Target, bacterial serine acetyltransferase: MGLPERLVSKRGSRLARLALMPFNISIPAAVEIGKDFRLVHYGFGTIILPEVTIGDRVRIYHQVTVGRKDAHLTRDQSGFERIVIGDDVVLFPGCKVLGGPGVTTIGNGTMIGANAVLLTSTGENEIWAGNPARLVGHRKDL

Starting binder, a nanobody (VHH): QVQLVESGGGLVQAGGSLRLSCAASGSIEFPMMTGWYRQAPGKQRELVAAIDFLDRISYADSVKGRFTLSRDNAKNTVYLQMNSLKPEDTAVYYCNVIAVGDYWGQGTQVTVSS

This is the structural model for those sequences.
């Protein structure tokens, strides 16, 4: 577990929040994070909304955005509720997971490819790529 | 744009060996899965062997113990060593890389005579 992951786990601390500033990471304390979370390439530039739940063994690369599709609307105008990221999910560099309205779910084991723009929920063990992201494969039990 | 080129196919007698190569014309960044598929006439394309982004390798049950997938990152090349070949291994073999895009080679014919 690297330094950014340890600092994220301790975000209640003022010192940890201050130490995270050079990484340009925004992961609010409200984000629930499971066990064995990884910020690959230090997670540089990764931004996650507060209304996000992250499961176990999730890997999130640098410059990932987990946000809402309707960012032009205020929260009062938005139908966005939350994004649920399942266990064993991998979010590759530069991908955008944009949720809403309601709950958007990324199924367990699913991978979202580099620079992909995901606009919908997924099933489990899927591989998505492109802008807009499309289902292009299934993660085999390797 | 990166292209995948398969080579090494051909005609071989049952029990023989072939080594397939898949060369990429350039780097493919952050591959999620790289592997080999095959398609026999009148059948659906099926996964033969794959390697994921953590270098974990998986094989179809029908080829376990006979086929070995390997990778040479310096050459941007993936190999499939096929030993103890059977007539049912006859198919067009395709290289696939899933990354920012879904890349496929043109296919190489493998024919195993009895």
């Amino acid at each position: 577990m690297g330094l950014p992951e340890r600092l994220v786990s301790k975000r209640g601390s003022r010192l940890a929040r201050l130490a995270l500033m050079p990484f340009n990471i925004s992961i609010p304390a409200a984000v629930e994070i499971g066990k064995d979370f990884r910020l690959v390439h230090y997670g540089f530039g990764t931004i996650i909304l507060p209304e996000v739940t992250i499961g176990d063994r999730v890997r999130i690369y640098h410059q990932v955005t987990v946000g809402r599709k309707d960012a032009h609307l205020t929260r009062d105008q938005s139908g966005f509720e939350r994004i649920v990221i399942g266990d064993d999910v991998v979010l590759f560099p530069g991908c955008k997971v944009l949720g809403g309205p309601g709950v958007t779910t990324i199924g367990n084991g699913t991978m979202i490819g580099a620079n992909a723009v995901l606009l919908t929920s997924t099933g489990e063990n899927e591989i998505w790529a492109g802008n807009p992201a499309r289902l292009v494969g299934h993660r085999k039990d390797l | 744009q990166v292209q995948l080129v398969e080579s090494g196919g051909g005609l071989v007698q049952a029990g023989g060996s072939l080594r397939l190569s898949c060369a990429a014309s350039g780097s493919i960044e952050f591959p999620m899965m790289t592997g080999w598929y095959r398609q026999a006439p009148g059948k659906q394309r099926e996964l033969v062997a794959a390697i994921d982004f953590l270098d974990r390798i998986s094989y179809a049950d029908s080829v376990k113990g006979r086929f070995t997938l390997s990778r040479d990152n310096a050459k941007n090349t993936v190999y499939l060593q096929m030993n103890s070949l059977k007539p049912e291994d006859t198919a067009v073999y395709y290289c696939n890389v899933i990354a920012v895009g879904d890349y496929w080679g043109q296919g190489t014919q493998v024919t195993v005579s009895s």

The site spans loops and strands of the target. The binder's CDR1 covers a largely nonpolar patch: Phe30 lies against target His41, Tyr61, Phe92 and Pro93, and Met32 against Phe92, Met111, Gly113 and Ile127. Phe53 in CDR2 meets target Arg59, Val90, Phe92 and Met111, while CDR3 reaches target Ala114, Ile127 and Val136.

All structures and binding changes here come from a computer model, not from measurement. Numbering is sequential along each chain, not by an antibody scheme. Every substitution is in the binder, and each variant is built on and compared with the reference, the best design so far.

## Variant 1: position 99

If you changed alanine 99 to leucine, what would you anticipate for binding?

Prediction: A large decline. Ala99 in CDR3 only grazes target Gly113 and Ala129, and with leucine the model finds no reliable binding pose. There may be too little room for a bigger side chain.

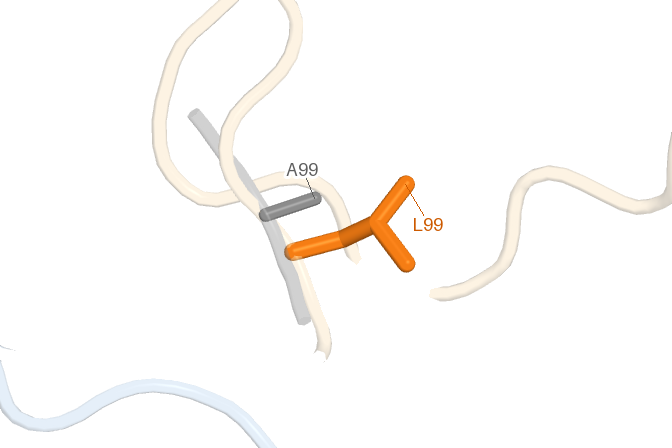
Alanine 99 to leucine, with old side chains gray, new ones orange and target residues blue, though none is close enough to draw here. These views use one predicted model apiece and draw its polar contacts as dashes; the text counts only contacts that most of the models share.

## Variant 2: position 52

Does aspartate 52 to asparagine leave affinity intact?

Prediction: No, affinity drops sharply, and no dependable pose emerges. Asp52 in CDR2 has no stable contact with the target, so the contacts do not explain the loss.

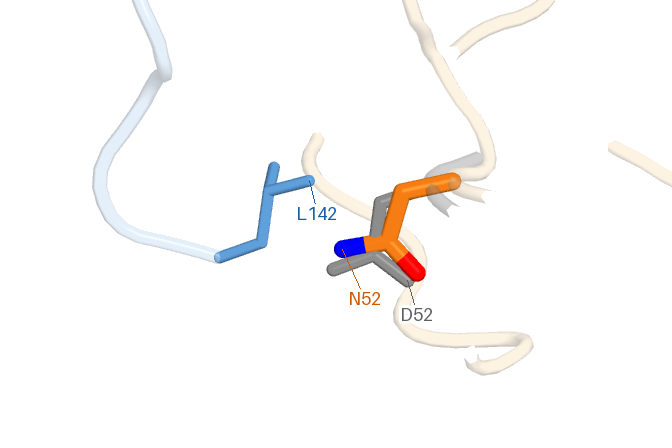
Aspartate 52 to asparagine, overlaid on the reference pose, with target Leu142.

## Variant 3: positions 54 and 56

Would you keep or drop a variant with leucine 54 to isoleucine and arginine 56 to tyrosine?

Prediction: Drop it; binding suffers badly. In CDR2, Leu54 brushes target Arg59, and Arg56 sits near the like charge of target Arg139. Removing that repulsion might seem helpful, but the variant has no convincing pose, and either substitution could be responsible.

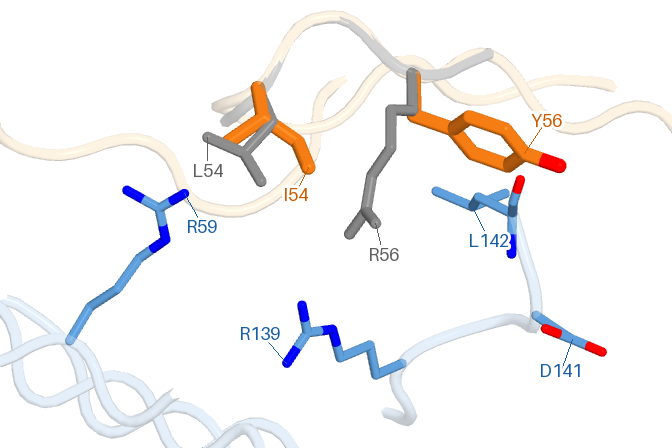
Leucine 54 to isoleucine and arginine 56 to tyrosine, overlaid on the reference pose, with target Arg59, Arg139, Asp141 and Leu142.

## Variant 4: positions 53 and 58

Do phenylalanine 53 to leucine and serine 58 to methionine do anything to binding?

Prediction: Yes, they weaken it greatly, leaving the pose uncertain. Leucine may not fill the space that the Phe53 ring occupies against target Arg59, Val90, Phe92 and Met111. However, Ser58, which touches target Leu142, changes too, so the cause is not isolated.

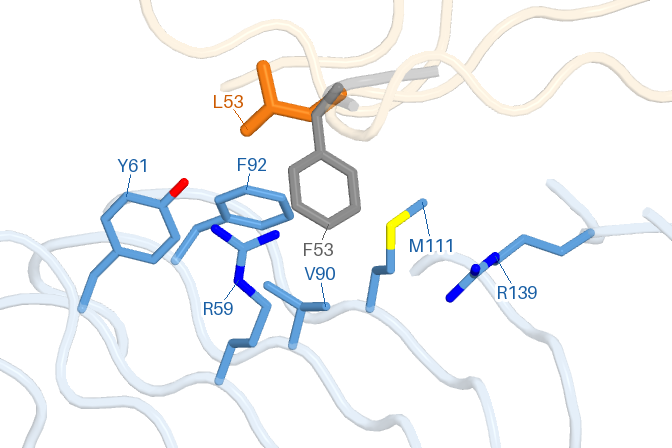
Phenylalanine 53 to leucine, with target residues including Arg59, Val90, Phe92 and Met111.

## Variant 5: position 100

Does valine 100 to serine weaken the interaction?

Prediction: No, it tightens. Ser100 in CDR3 rests against target Ala114 as valine does, and binder Met32 gains a contact with target Ile112. The smaller side chain may let the binder settle closer. This variant becomes the reference.

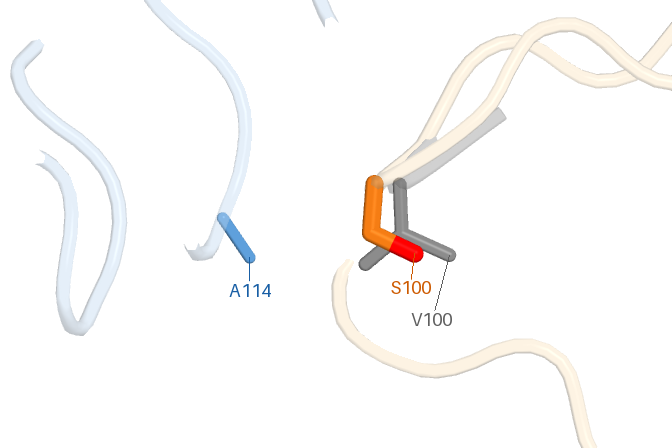
Valine 100 to serine, with target Ala114.

## Variant 6: position 33

If you changed methionine 33 to glutamate, would binding suffer?

Prediction: Yes, severely. Met33 in CDR1 lies against target Ile127, whereas the glutamate variant cannot be placed with confidence. A shorter, negatively charged side chain is probably a poor partner for this part of the target.

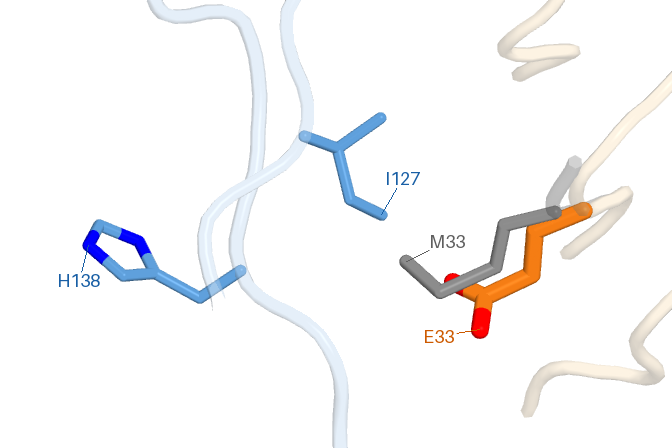
Methionine 33 to glutamate, overlaid on the reference pose, with target Ile127 and His138.

## Variant 7: position 54

What would you anticipate from leucine 54 to tyrosine?

Prediction: A decline. Leucine hardly reaches target Arg59, while tyrosine presses against it and forms a hydrogen bond. However, binder Met32 loses target Ile112, and binder Phe53 loses target Val90. The bulky ring seems to gain its contacts at the expense of nonpolar packing elsewhere.

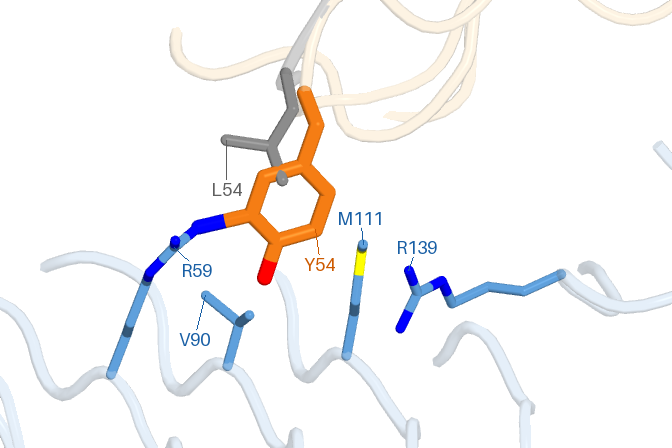
Leucine 54 to tyrosine, with target Arg59, Val90, Met111 and Arg139.

## Variant 8: positions 32 and 102

Do methionine 32 to isoleucine and aspartate 102 to serine leave affinity intact?

Prediction: Yes, it is about the same. Ile32 holds on to target Phe92, Met111 and Ile127 but gives up Ile112 and Gly113. In CDR3, Ser102 touches target Val136 just as aspartate does. The main hydrophobic contacts may suffice, though the substitutions could also offset each other. The reference stays.

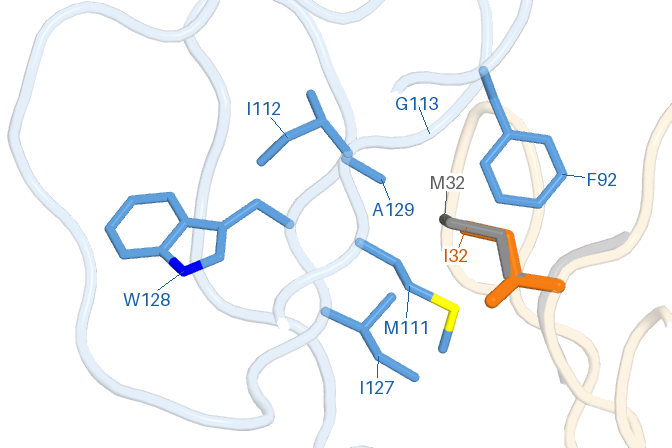
Methionine 32 to isoleucine, with target residues including Phe92, Met111, Ile112, Gly113 and Ile127.

## Variant 9: position 58

Would you keep or drop the serine 58 to aspartate variant?

Prediction: Drop it; binding is much weaker, with no trustworthy pose. Ser58 sits against target Leu142. Aspartate would put a negative charge beside that nonpolar residue and near target Asp141, which may account for the loss.

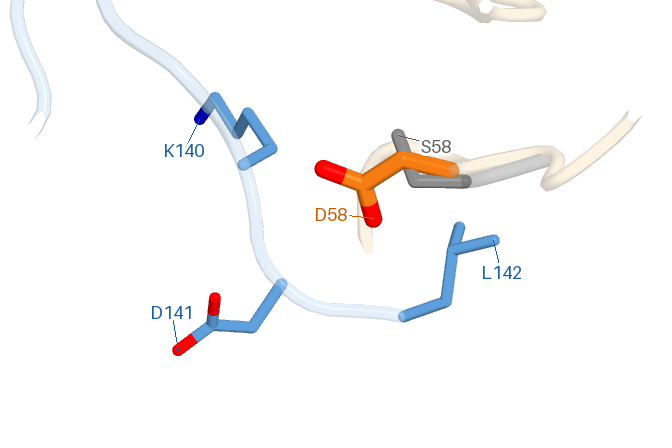
Serine 58 to aspartate, overlaid on the reference pose, with target Lys140, Asp141 and Leu142.

## Variant 10: position 100

Does serine 100 to leucine do anything to binding?

Prediction: Yes, it weakens it greatly. Serine fits against target Ala114, but leucine yields no reliable pose. Since serine also outperforms valine, this spot appears ill suited to branched, nonpolar bulk.

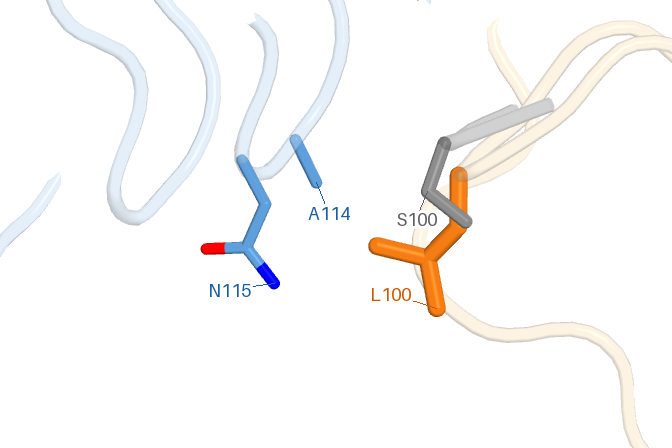
Serine 100 to leucine, with target Ala114 and Asn115.

## Variant 11: positions 32 and 54

Do methionine 32 to leucine and leucine 54 to isoleucine weaken the interaction?

Prediction: Yes, by a wide margin, and the pose is no longer credible. Leucine may fit poorly where Met32 stretches from target Phe92 to Ile127. Yet Ile54, replacing a light touch on target Arg59, also appears in variant 3, so it is equally suspect.

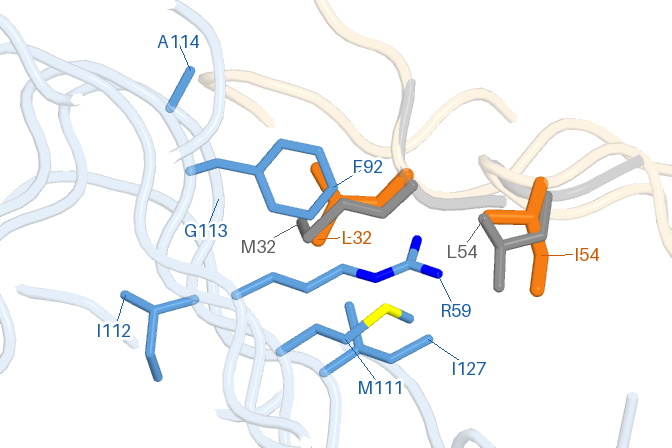
Methionine 32 to leucine and leucine 54 to isoleucine, with target residues including Arg59, Phe92, Met111 and Ile127.

## Variant 12: position 33

If you changed methionine 33 to arginine, would binding suffer?

Prediction: No, it would improve. Arg33 preserves the contact with target Ile127 and adds a hydrogen bond to the backbone of target His138. Its long stem can stand in for methionine while its tip donates a hydrogen bond, something glutamate cannot normally do. This likely explains the gain, and the variant becomes the reference.

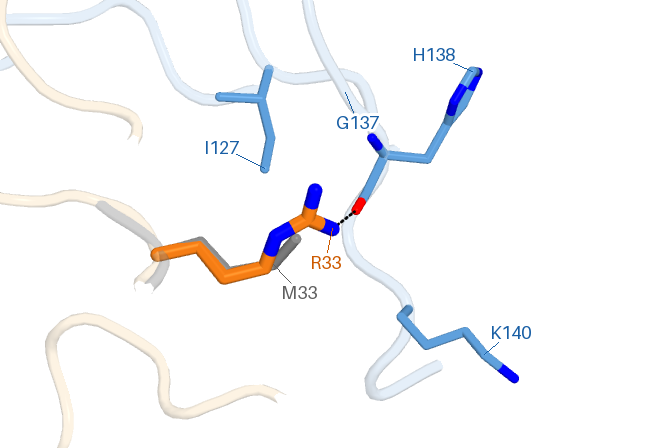
Methionine 33 to arginine, with target Ile127, Gly137, His138 and Lys140.

## Variant 13: position 100

What would you anticipate from serine 100 to arginine?

Prediction: A decline. In this reference, Ser100 touches target Ala114 and makes a backbone-to-backbone hydrogen bond with target Gly130. Arginine keeps only the Ala114 contact, perhaps because its bulk displaces the loop. Its flexibility may be why it retains a pose where leucine does not.

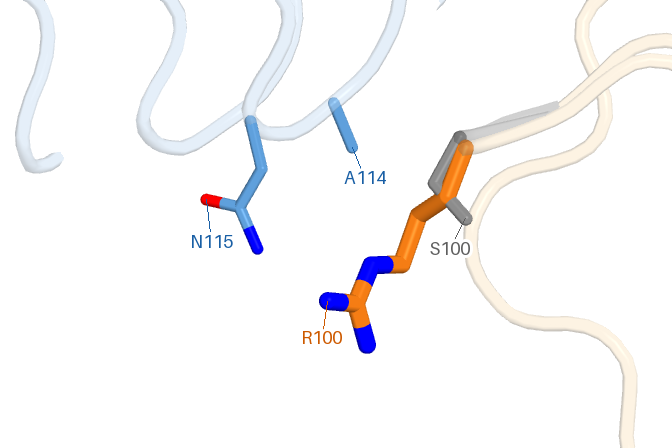
Serine 100 to arginine, with target Ala114 and Asn115.

## Variant 14: positions 54 and 58

Do leucine 54 to valine and serine 58 to tyrosine leave affinity intact?

Prediction: No, affinity drops. Val54, like leucine, only skims target Arg59. Tyr58 reaches target Leu142, which Ser58 does not consistently touch in this reference, but binder Ser100 loses target Ala114. The trade appears unfavorable, though it cannot be pinned on either substitution.

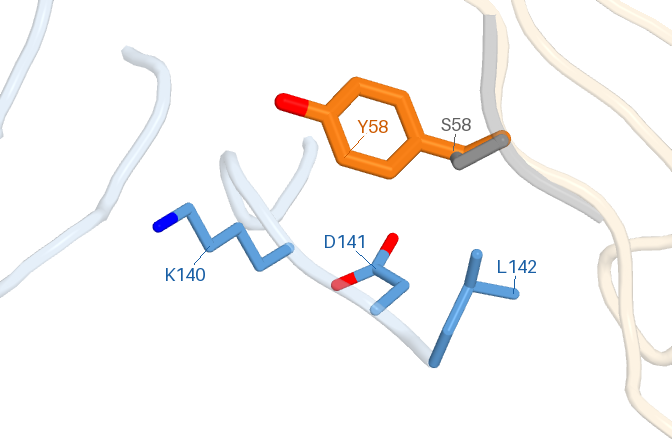
Serine 58 to tyrosine, with target Lys140, Asp141 and Leu142.

## Variant 15: position 32

Would you keep or drop the methionine 32 to threonine variant?

Prediction: Drop it; binding suffers heavily. Met32 touches target Phe92, Met111, Ile112, Gly113 and Ile127, while threonine makes no lasting contact. The binder shifts, separating its Phe30 from target Tyr61, Arg33 from target Ile127, and Ser100 from target Ala114. Threonine is probably too small and polar to anchor this patch.

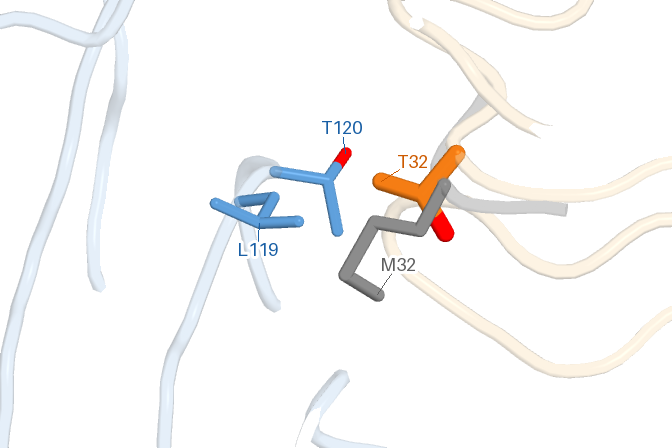
Methionine 32 to threonine, with the reference binder overlaid on the variant's pose, and target Leu119 and Thr120.

## Variant 16: position 54

With Arg33 now in the binder, does leucine 54 to tyrosine do anything to binding?

Prediction: Yes, it weakens it. This time tyrosine leans on target Arg139, in place of leucine's faint contact with target Arg59. Again binder Met32 loses target Ile112 and binder Phe53 loses target Val90, suggesting that the ring disturbs the central packing whichever arginine it meets.

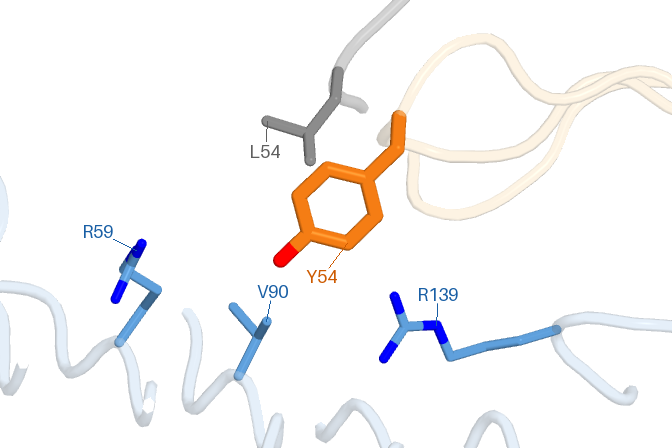
Leucine 54 to tyrosine, with target Arg59, Val90 and Arg139.

## Variant 17: positions 54 and 101

Do leucine 54 to glutamate and glycine 101 to asparagine weaken the interaction?

Prediction: No, it tightens greatly. Glu54 turns a marginal contact with target Arg59 into a salt bridge. In CDR3, Gly101 grazes target Ala129, and Asn101 grazes both Ala129 and Gly130. Binder Ser100 loses its contact with target Ala114. The charge pairing is the likelier source of the gain, but neither substitution is tested alone. Both are carried forward.

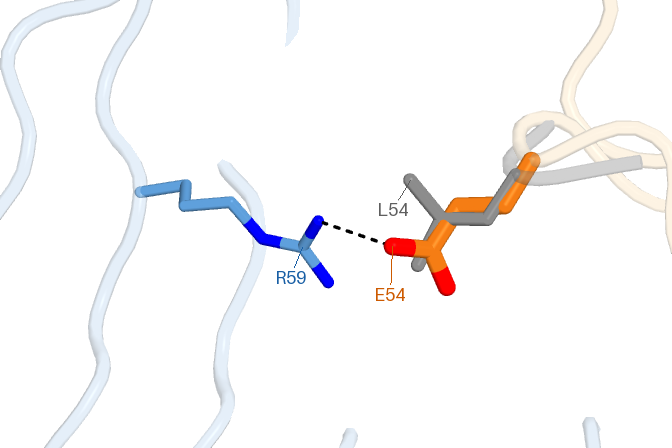
Leucine 54 to glutamate, with target Arg59.

## What this target wants

The best design overall: QVQLVESGGGLVQAGGSLRLSCAASGSIEFPMRTGWYRQAPGKQRELVAAIDFEDRISYADSVKGRFTLSRDNAKNTVYLQMNSLKPEDTAVYYCNVIASNDYWGQGTQVTVSS

It combines methionine 33 to arginine, leucine 54 to glutamate, valine 100 to serine and glycine 101 to asparagine. It is predicted to bind far better than the starting binder, with a confidently modelled interface.

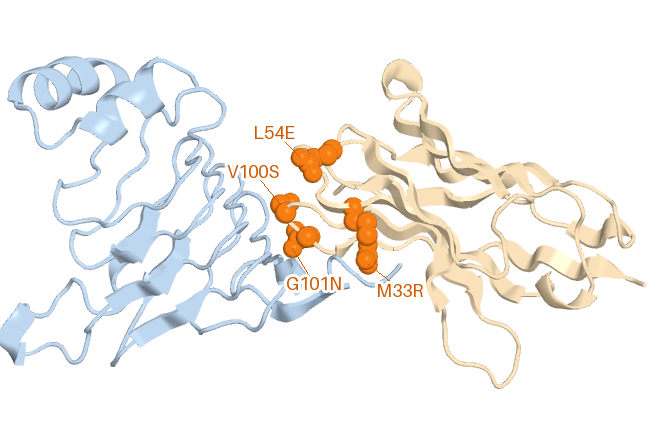
The final complex, with the target pale blue, the binder pale orange and the side chains that differ from the start as orange spheres.

The predictions favor a hydrophobic center, with binder Phe30, Met32 and Phe53 gathered around target Phe92, and binder Ile98 against target Ile127 and Val136. Position 32 appears to need a sizable nonpolar side chain: methionine works, and isoleucine is tolerated alongside Ser102.

Around that center, they favor complementary charges. Binder Arg33 covers target Ile127, hydrogen-bonds to the His138 backbone and, in the final model, forms a salt bridge with target Asp141. Binder Glu54, introduced together with Asn101, pairs with target Arg59. In CDR3, they favor small side chains, Ala99 and Ser100, with the latter's backbone bonded to target Gly130.

They argue against leucine at binder position 99, leucine or arginine at 100, threonine at 32, tyrosine at 54, acidic residues at 33 or 58, and asparagine in place of Asp52. A new contact at the edge seems of little use if it costs packing in the center.